The target is an XRE family transcriptional regulator from Eubacteriales, possibly only one domain of it.

Target sequence: MAKVTGEKRDSLSKVEKGLGVKELKFRLSFGAEDMHYPGEMISGCKLMEKCIDCCTEMCNIRDNGDGGLIVHTEADIVDSVHMLDAVEIICWSIKDGSRSRVYGYEMYKTSEYDQKTDRSEVFDEPVLAVKGTVVFVVDDPQ

Starting binder sequence: MVLQVLDPDGNLVPLPVDDDLLEALRRASFSIWSHAETAEVRFDSDDDDVRVKFERDPDGNLVVLVIVNGETYRFTLER

The two are predicted to dock like this:
């Protein structure tokens, strides 16, 4: 990794002095570009990608535009998500090292599309679909 | 650049958030909207409950709501 002495350190100090970011939440749904047929299951890799996108933006906010490099993730995919389902992703900081950032993430299904009725049902209680963690490495501020 | 909003009486007031927060949100705003239909950031503050919501109005304009201790400050980002 290329390093920039002084400037990176000052930028991280400014981010660390601001309000602490506690959590970031995304709401989104999956469209036709995510599958071939209505009702087709969204791959677990795609679900994890969206969760990690949320964590990347969390890192981006907290590390002065440095979204980091993913070096580890683990997840449980515990329910299916289909096209036109709506989801909510939440991420939070677990641990900050000198150059490492560990984030937790969860994806919840908030509504489910029913092909038979061409309608969506909004759940009273969101349903957990993905739970995991990710580790990023950011540039050393020097 | 200092972001200002109109209060209910029509007076311009500064946003009641730290300049470092505003700069971080400005840097991240369009990237966040590229990944999500809406988003919400919560901040850990000693004395305040601060949330920022990224939404769209019915016309498709990008809207940011800054919520401080239950009070909402609304503005629209222009490109």
């Amino acid at each position: 990794m290329a390093k920039v002495t002084g400037e990176k350190r000052d930028s991280l100090s400014k981010v660390e002095k601001g309000l602490g970011v506690k959590e970031l939440k995304f709401r989104l749904s999956f469209g036709a570009e995510d599958m071939h047929y209505p009702g087709e299951m969204i791959s677990g890799c795609k679900l994890m990608e969206k969760c990690i996108d949320c964590c990347t933006e969390m890192c981006n906010i907290r590390d002065n535009g440095d979204g980091g490099l993913i070096v580890h993730t683990e997840a449980d995919i515990v329910d299916s998500v289909h096209m036109l389902d709506a989801v909510e992703i939440i991420c939070w900081s677990i641990k900050d090292g000198s150059r490492s950032r560990v984030y937790g993430y969860e994806m919840y299904k908030t509504s489910e599309y029913d092909q038979k009725t061409d309608r969506s049902e909004v759940f009273d209680e969101p349903v957990l679909a993905v739970k995991g963690t990710v580790v990023f490495v950011v540039d050393d501020p020097q | 650049m200092v972001l200002q909003v109109l209060d209910p009486d029509g007076n311009l007031v500064p946003l009641p958030v730290d300049d470092d927060l505003l700069e971080a949100l400005r840097r991240a705003s369009f990237s966040i909207w590229s990944h999500a239909e809406t988003a919400e950031v919560r901040f850990d503050s000693d004395d305040d409950d601060v949330r920022v919501k990224f939404e769209r109005d019915p016309d498709g304009n990008l809207v940011v709501l800054v919520i401080v201790n239950g009070e909402t400050y609304r503005f629209t980002l222009e490109r």

Every structure and outcome described here was computed by a structure prediction model, and none has been tested by experiment.

The first candidate carried three mutations, R27F, N61D and L62I, and its predicted binding was much weaker than that of the starting design, which remained the parent sequence. The binder's R27, on helix 1, had hydrogen-bonded to the target's N64; phenylalanine cannot form that side-chain bond, which may have contributed. N61 and L62, on strand 5, had touched nothing on the target. The model could not settle on a pose for this candidate, so its new contacts cannot be read.

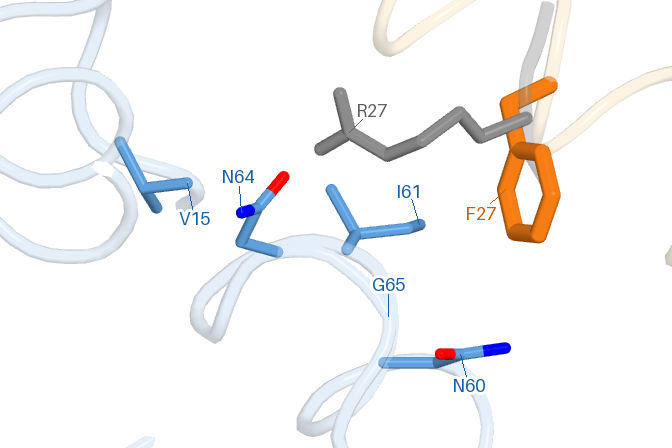
The binder mutation R27F near the target's V15, N60, I61, N64 and G65, with the old side chain in gray, the new one in orange and the target in blue. Each close-up shows one of several predicted models, with close polar atoms joined by dashes; some don't hold up in repeat predictions, and the text doesn't count them.

A24S, R27N and A39Q were combined in the next candidate. Predicted binding was again much weaker, and the parent sequence stood. A24, on helix 1, had only grazed the target's I61, while A39, on strand 3, had lain against the target's F26. Asparagine is polar but shorter than arginine and uncharged, so the link to N64 was perhaps harder to keep. With three changes made together and no reliable pose, the blame cannot be divided.

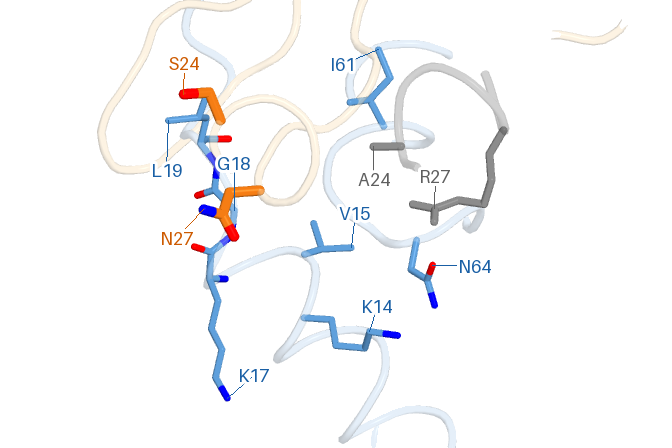
The binder mutations R27N and A24S, shown with the target's K14, V15, K17, G18, L19, I61 and N64.

I32A was then tried alone, and predicted binding came out much weaker, leaving the parent sequence in place. I32 sits in the loop between helix 1 and strand 3, where it had rested against the target's E57. Alanine keeps the nonpolar character but loses most of the bulk, which suggests that size matters here. Because this was a single mutation, the predicted loss belongs to it, although the new contacts remained unresolved.

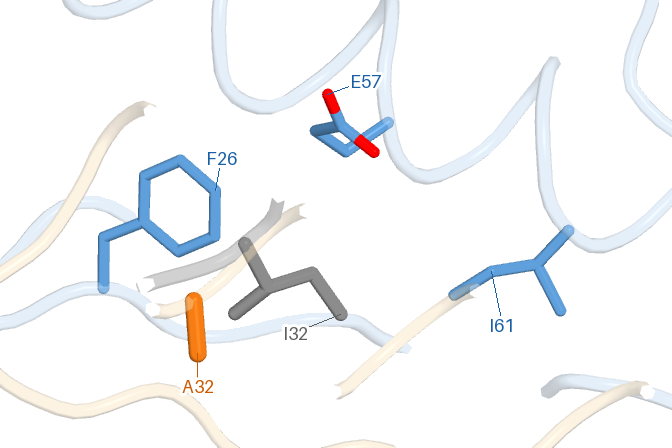
The binder mutation I32A beside the target's F26, E57 and I61.

The fourth candidate joined I32A to R27D and W33Y; its predicted binding was much weaker than the parent's, and it was set aside. R27D replaced a positive side chain that had bonded to the target's N64 with a shorter, negative one. W33, in the loop, had made no steady contact with the target. I32A had already proved costly by itself in the predictions, so this result says little about the other two.

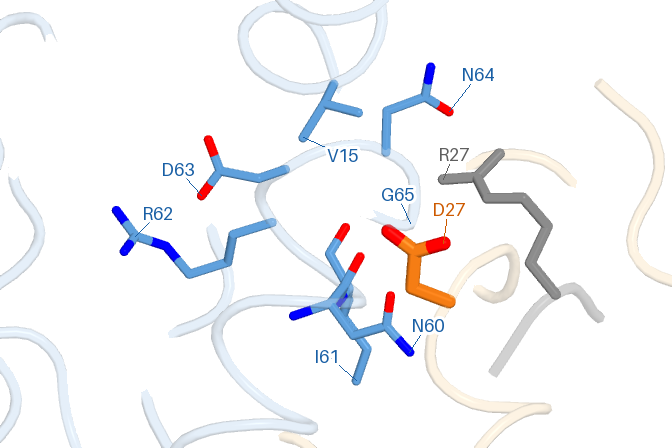
The binder mutation R27D, with the target's V15, N60, I61, R62, D63, N64 and G65.

Another candidate combined I32A with H35Y and A39V. It was predicted to bind more weakly than the parent sequence, though the drop was not among the large ones, and nothing was carried forward. The loop residue H35 had lain against the target's F26, D53 and E57, and A39 against F26. The loss of bulk at position 32 may again have counted, but the model gave no dependable placement from which to judge the tyrosine or the valine.

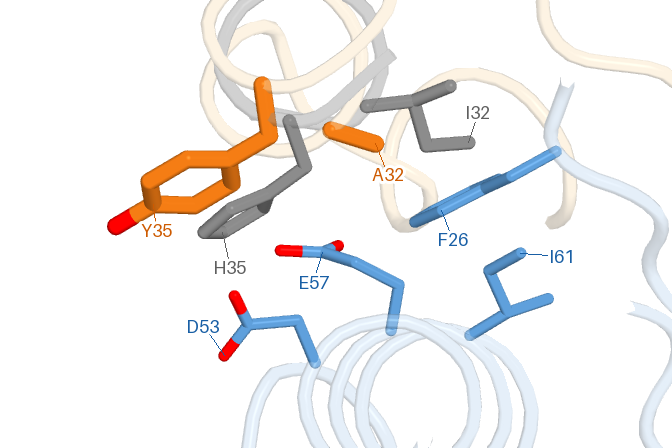
The binder mutations H35Y and I32A around the target's F26, D53, E57 and I61.

I32T, a single mutation, gave much weaker predicted binding, and the parent sequence was kept. Threonine is branched like isoleucine, but it is smaller and carries a hydroxyl group. Taken with the alanine result, this suggests that the loop needs a fully nonpolar side chain of some size beside the target's E57. The candidate's own contacts could not be assigned with confidence.

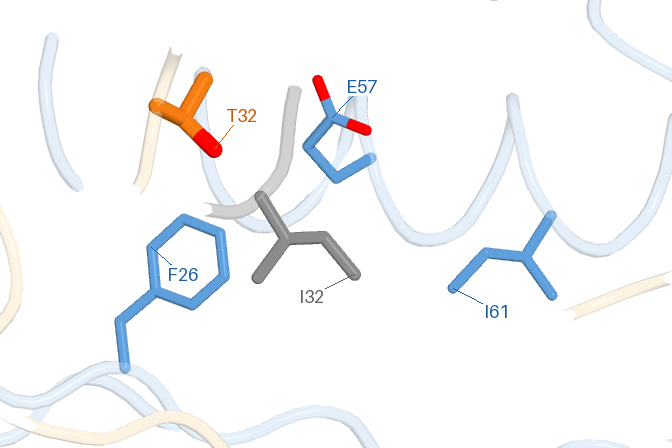
The binder mutation I32T beside the target's F26, E57 and I61.

In the following candidate, R27D, A28P and I32A came together, and the parent sequence survived because predicted binding was much weaker. A28, on helix 1, had made only marginal contact with the target's E57 and I61. Proline tends to disturb helices, so A28P may have added to the harm already expected from I32A. No trustworthy arrangement emerged to separate the three effects.

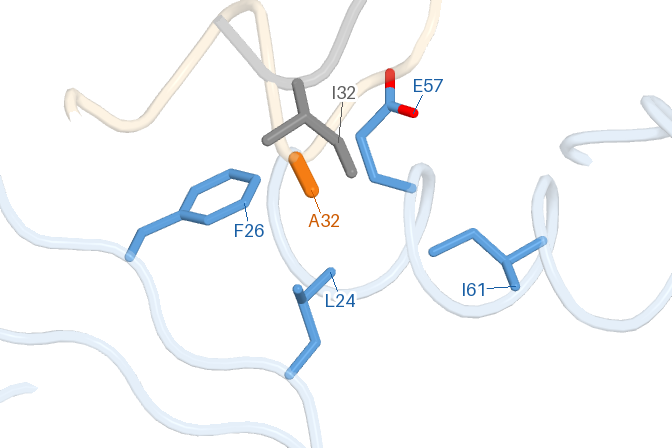
The binder mutation I32A, with the target's L24, F26, E57 and I61.

L25I was made alone, and predicted binding was stronger, so this candidate became the new parent sequence. Position 25 lies on helix 1 and touched no target residue before or after the change. Around it, the side chain of the binder's R27 gained a hydrogen bond to the backbone of the target's I61, S31 gained one to N60, and I32 reached F26, while H35 lost its contact with E57. The effect was presumably indirect, since leucine and isoleucine are equally nonpolar and differ only in shape.

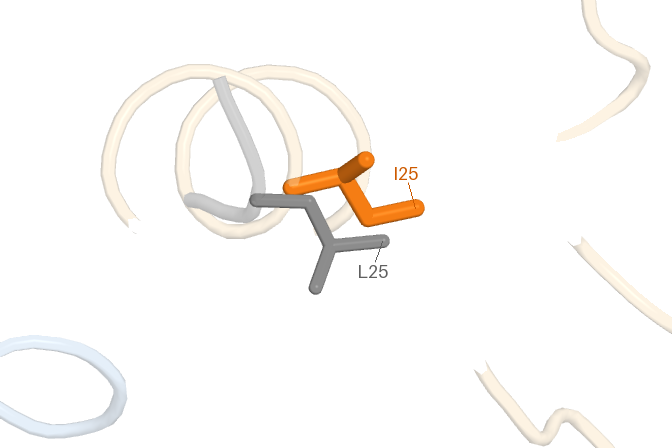
The binder mutation L25I, which has no target residue close enough to be drawn.

Building on L25I, a candidate with R27D, T38E and T72V was predicted to bind more weakly than its parent, and it was not adopted. The binder's R27 had bonded to N64 and to the backbone of N60 and I61; D27 merely brushed N64. The shorter, negative side chain probably could not replace that network. On strand 3, E38 kept the backbone pairing of T38 with the target's R27, and position 72 stayed clear of the target. D20 gained contact with the target's K17, while S31 lost its bond to N60 and R42 its contact with E23.

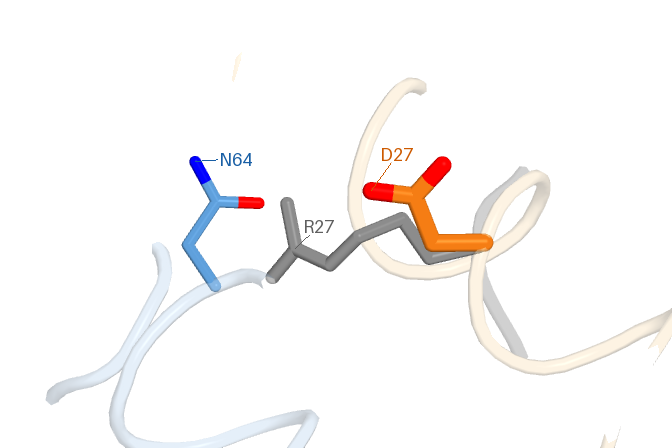
The binder mutation R27D beside the target's N64.

L21Y, A24I and E37S made up the next candidate. Its predicted binding was much weaker, so the parent sequence still carried only L25I. E37, on strand 3, had used its side chain to bond with the target's S29 and had also touched L28; S37 kept only the backbone pairing with the target's R27. The shorter serine plausibly could not reach as far. Y21 lost a faint contact with L19, I24 made only slight ones, and the whole pose shifted, so E37S cannot be held solely responsible.

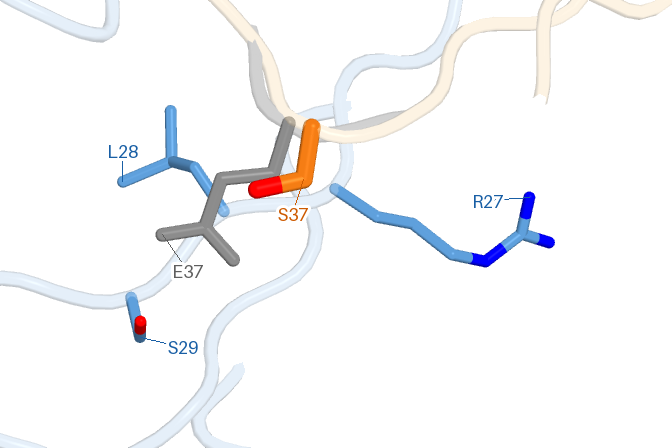
The binder mutation E37S facing the target's R27, L28 and S29.

With I32Y, E40A and D44L introduced together, predicted binding was much weaker and the parent sequence was retained. I32 had contacted the target's F26 and E57. E40, on strand 3, had formed a salt bridge with the target's R27 besides its backbone pairing with K25, and the loop residue D44 had lain near K22. Two acidic side chains were thus removed beside basic target residues, a likely cost in charge pairing. The binding arrangement itself was left uncertain.

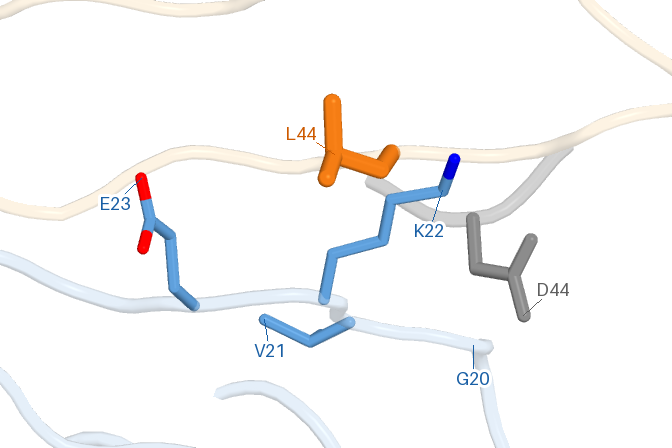
The binder mutation D44L, with the target's G20, V21, K22 and E23.

A28R, I32R and R42L followed in one candidate; predicted binding was much weaker, and the parent sequence was unchanged. A28 had rested against the target's I61, and I32 against F26 and E57. R42, on strand 3, had touched E23 but also sat near K22, which has the same charge. Leucine removed both the favorable and the unfavorable charge, so its net effect is unclear. The two large, charged arginines may have suited their mainly nonpolar neighbors poorly, but no firm pose confirmed this.

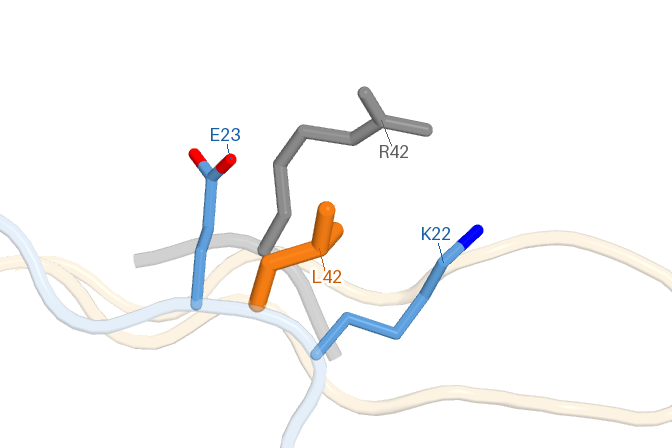
The binder mutation R42L near the target's K22 and E23.

A candidate bearing A28K, S31E and A39L was also predicted to bind much more weakly, and none of its changes was kept. S31, in the loop, had hydrogen-bonded to the target's E57 and N60. Glutamate there would bring a negative charge close to E57, so repulsion is a reasonable suspicion. The lysine and leucine were also bulkier than the alanines they replaced, and without a clear pose the three cannot be told apart.

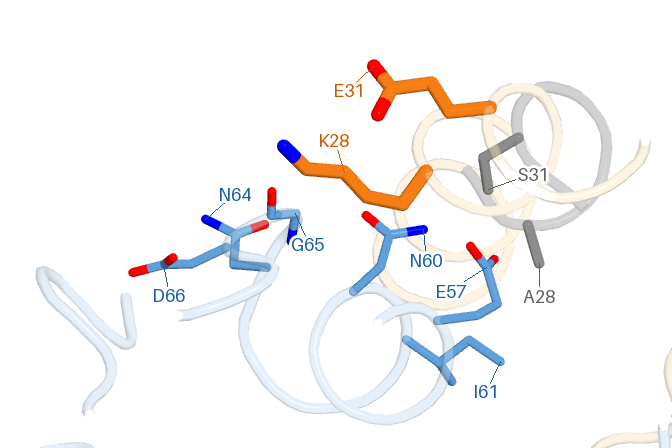
The binder mutations A28K and S31E, with the target's E57, N60, I61, N64, G65 and D66.

Next came W33L, H35Y and N69D together. Predicted binding was stronger, and all three joined L25I in the new parent sequence. Y35 kept the contacts of H35 with the target's F26 and D53 and added E57, perhaps because tyrosine is larger while still aromatic. Positions 33 and 69, both in loops, touched no target residue. D20, E23 and the binder's R27 now reached L19, whereas S31 lost N60, I32 lost F26 and V41 lost L24. No single mutation can claim the gain.

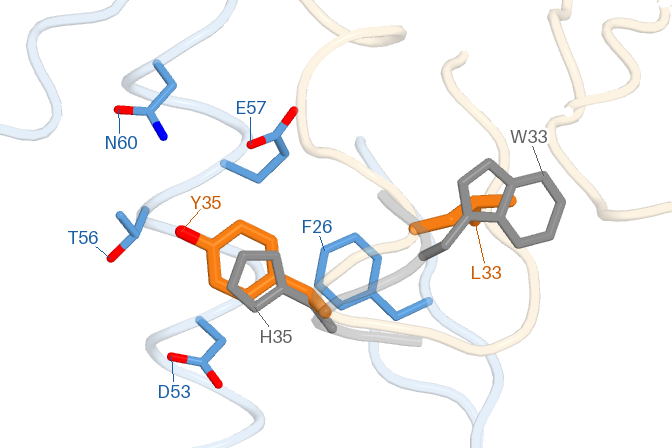
The binder mutations H35Y and W33L around the target's F26, D53, T56, E57 and N60.

D18S was tested by itself, and predicted binding was much weaker than the parent's, so D18 stayed. This loop residue touched nothing on the target in either form. The pose nevertheless shifted: D20, E23 and the binder's R27 lost their contacts with L19, while V41 regained L24. The mutation removed a negative charge, but the contacts do not show why that should move the helix.

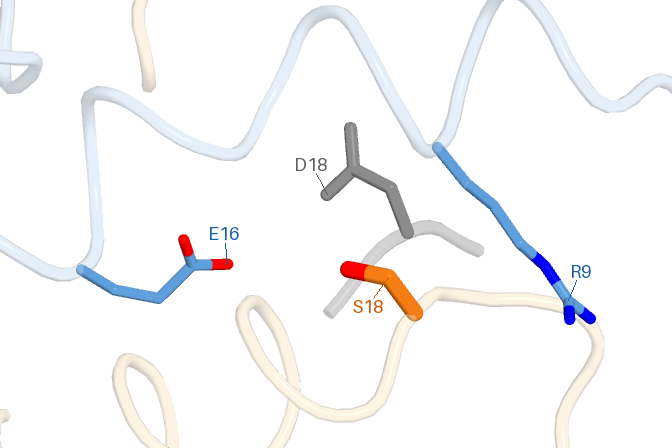
The binder mutation D18S, with the target's R9 and E16.

For D48I, another single mutation, predicted binding was much weaker, and the parent sequence held. Position 48 is in a loop away from the target. The same three helix contacts with L19 disappeared, even though I32 gained F26 and V41 gained L24. An acid had become a nonpolar side chain, yet nothing at the interface explains directly why this was so costly.

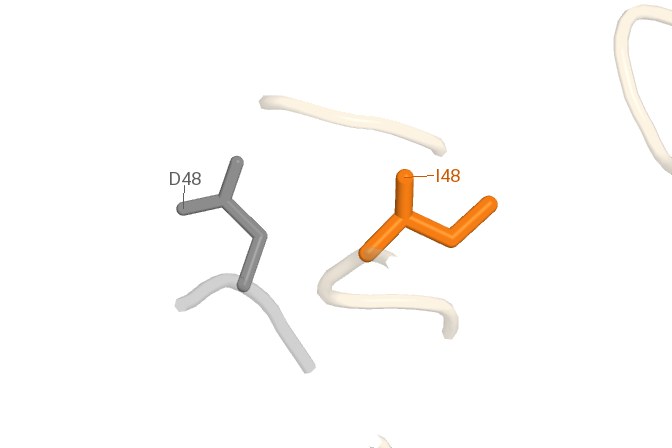
The binder mutation D48I, which has no target residue close enough to be drawn.

A24L, R27D and Y35H were combined, predicted binding was much weaker, and Y35 and R27 were retained in the parent sequence. H35 still touched F26, D53 and E57 and even gained a hydrogen bond to E57. By contrast, D27 lost every steady contact that R27 had made with L19, I61 and N64, and L24 only skimmed I61. Losing the long, positive side chain is the more visible defect, though the pose also moved and the mutations were not separated.

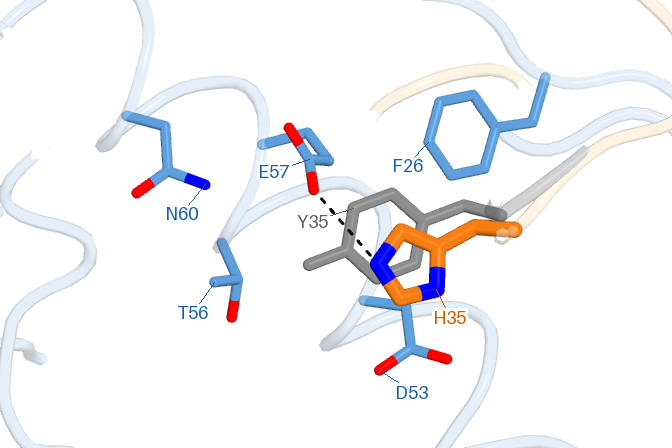
The binder mutation Y35H near the target's F26, D53, T56, E57 and N60.

P14E, S45L and D48I shared the next candidate, whose predicted binding was much weaker; the parent sequence remained. None of the three positions touched the target before or after. The pose shifted, the helix contacts with L19 vanished, and I32 gained F26. D48I had been harmful alone in the predictions, so it may account for much of this, but the contacts leave the other two unjudged.

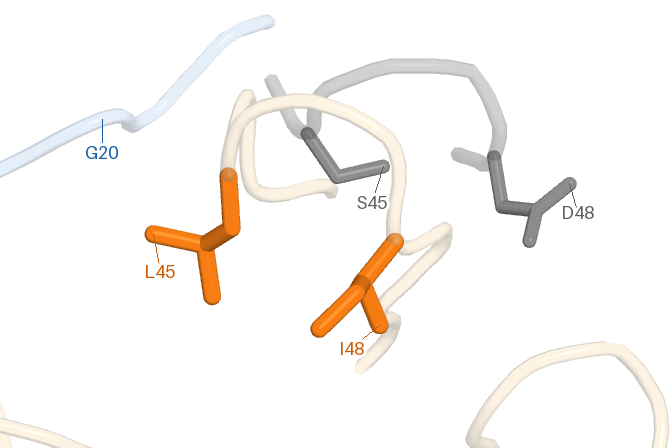
The binder mutations D48I and S45L, with the target's G20.

P14E was then made alone. Predicted binding was much weaker, and P14 was kept. This strand 2 residue had no steady contact with the target, and neither did its replacement. E23 and the binder's R27 lost L19, and R27 also lost its packing against I61, while S31 regained N60, I32 regained F26 and V41 regained L24. Those gains did not offset the loss, and the contacts do not reveal its cause.

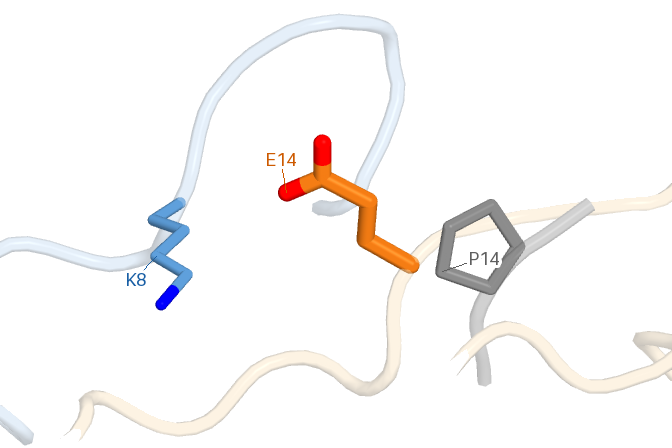
The binder mutation P14E near the target's K8.

The best design overall was therefore the one carrying L25I, W33L, H35Y and N69D, with predicted binding much stronger than the starting design's.

Final binder sequence: MVLQVLDPDGNLVPLPVDDDLLEAIRRASFSILSYAETAEVRFDSDDDDVRVKFERDPDGNLVVLVIVDGETYRFTLER

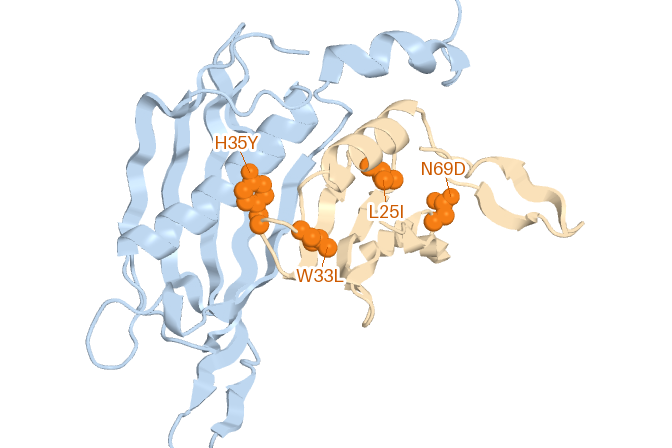
The whole final complex, with the target in pale blue, the binder in pale orange and the side chains that differ from the start as orange spheres.

For this target, the predictions favor a binder whose strand 3, from E37 to R42 and on into D44, pairs through its backbone with the target's stretch from G20 to R27. Along that edge they favor an acid at position 37, which reaches S29, and probably acids at 40 and 44 near basic residues, although those three were only changed in company. The clearest side-chain demand is at position 32: isoleucine was favored, and alanine and threonine each failed alone in the predictions. On helix 1, a long, positive arginine at position 27 was favored for reaching I61 and N64; phenylalanine, asparagine and aspartate all appeared in weaker candidates, but always alongside other mutations. An aromatic side chain at position 35 suits the surface around F26, D53 and E57, with tyrosine tentatively preferred to histidine. Small alanines at 28 and 39 also look worth keeping, and an acid at position 31, close to E57, looks risky, though neither point was isolated. Finally, distance from the target did not make a position free to change: L25I helped alone, whereas D18S, D48I and P14E each hurt alone, so the predictions favor leaving P14, D18 and D48 as they are.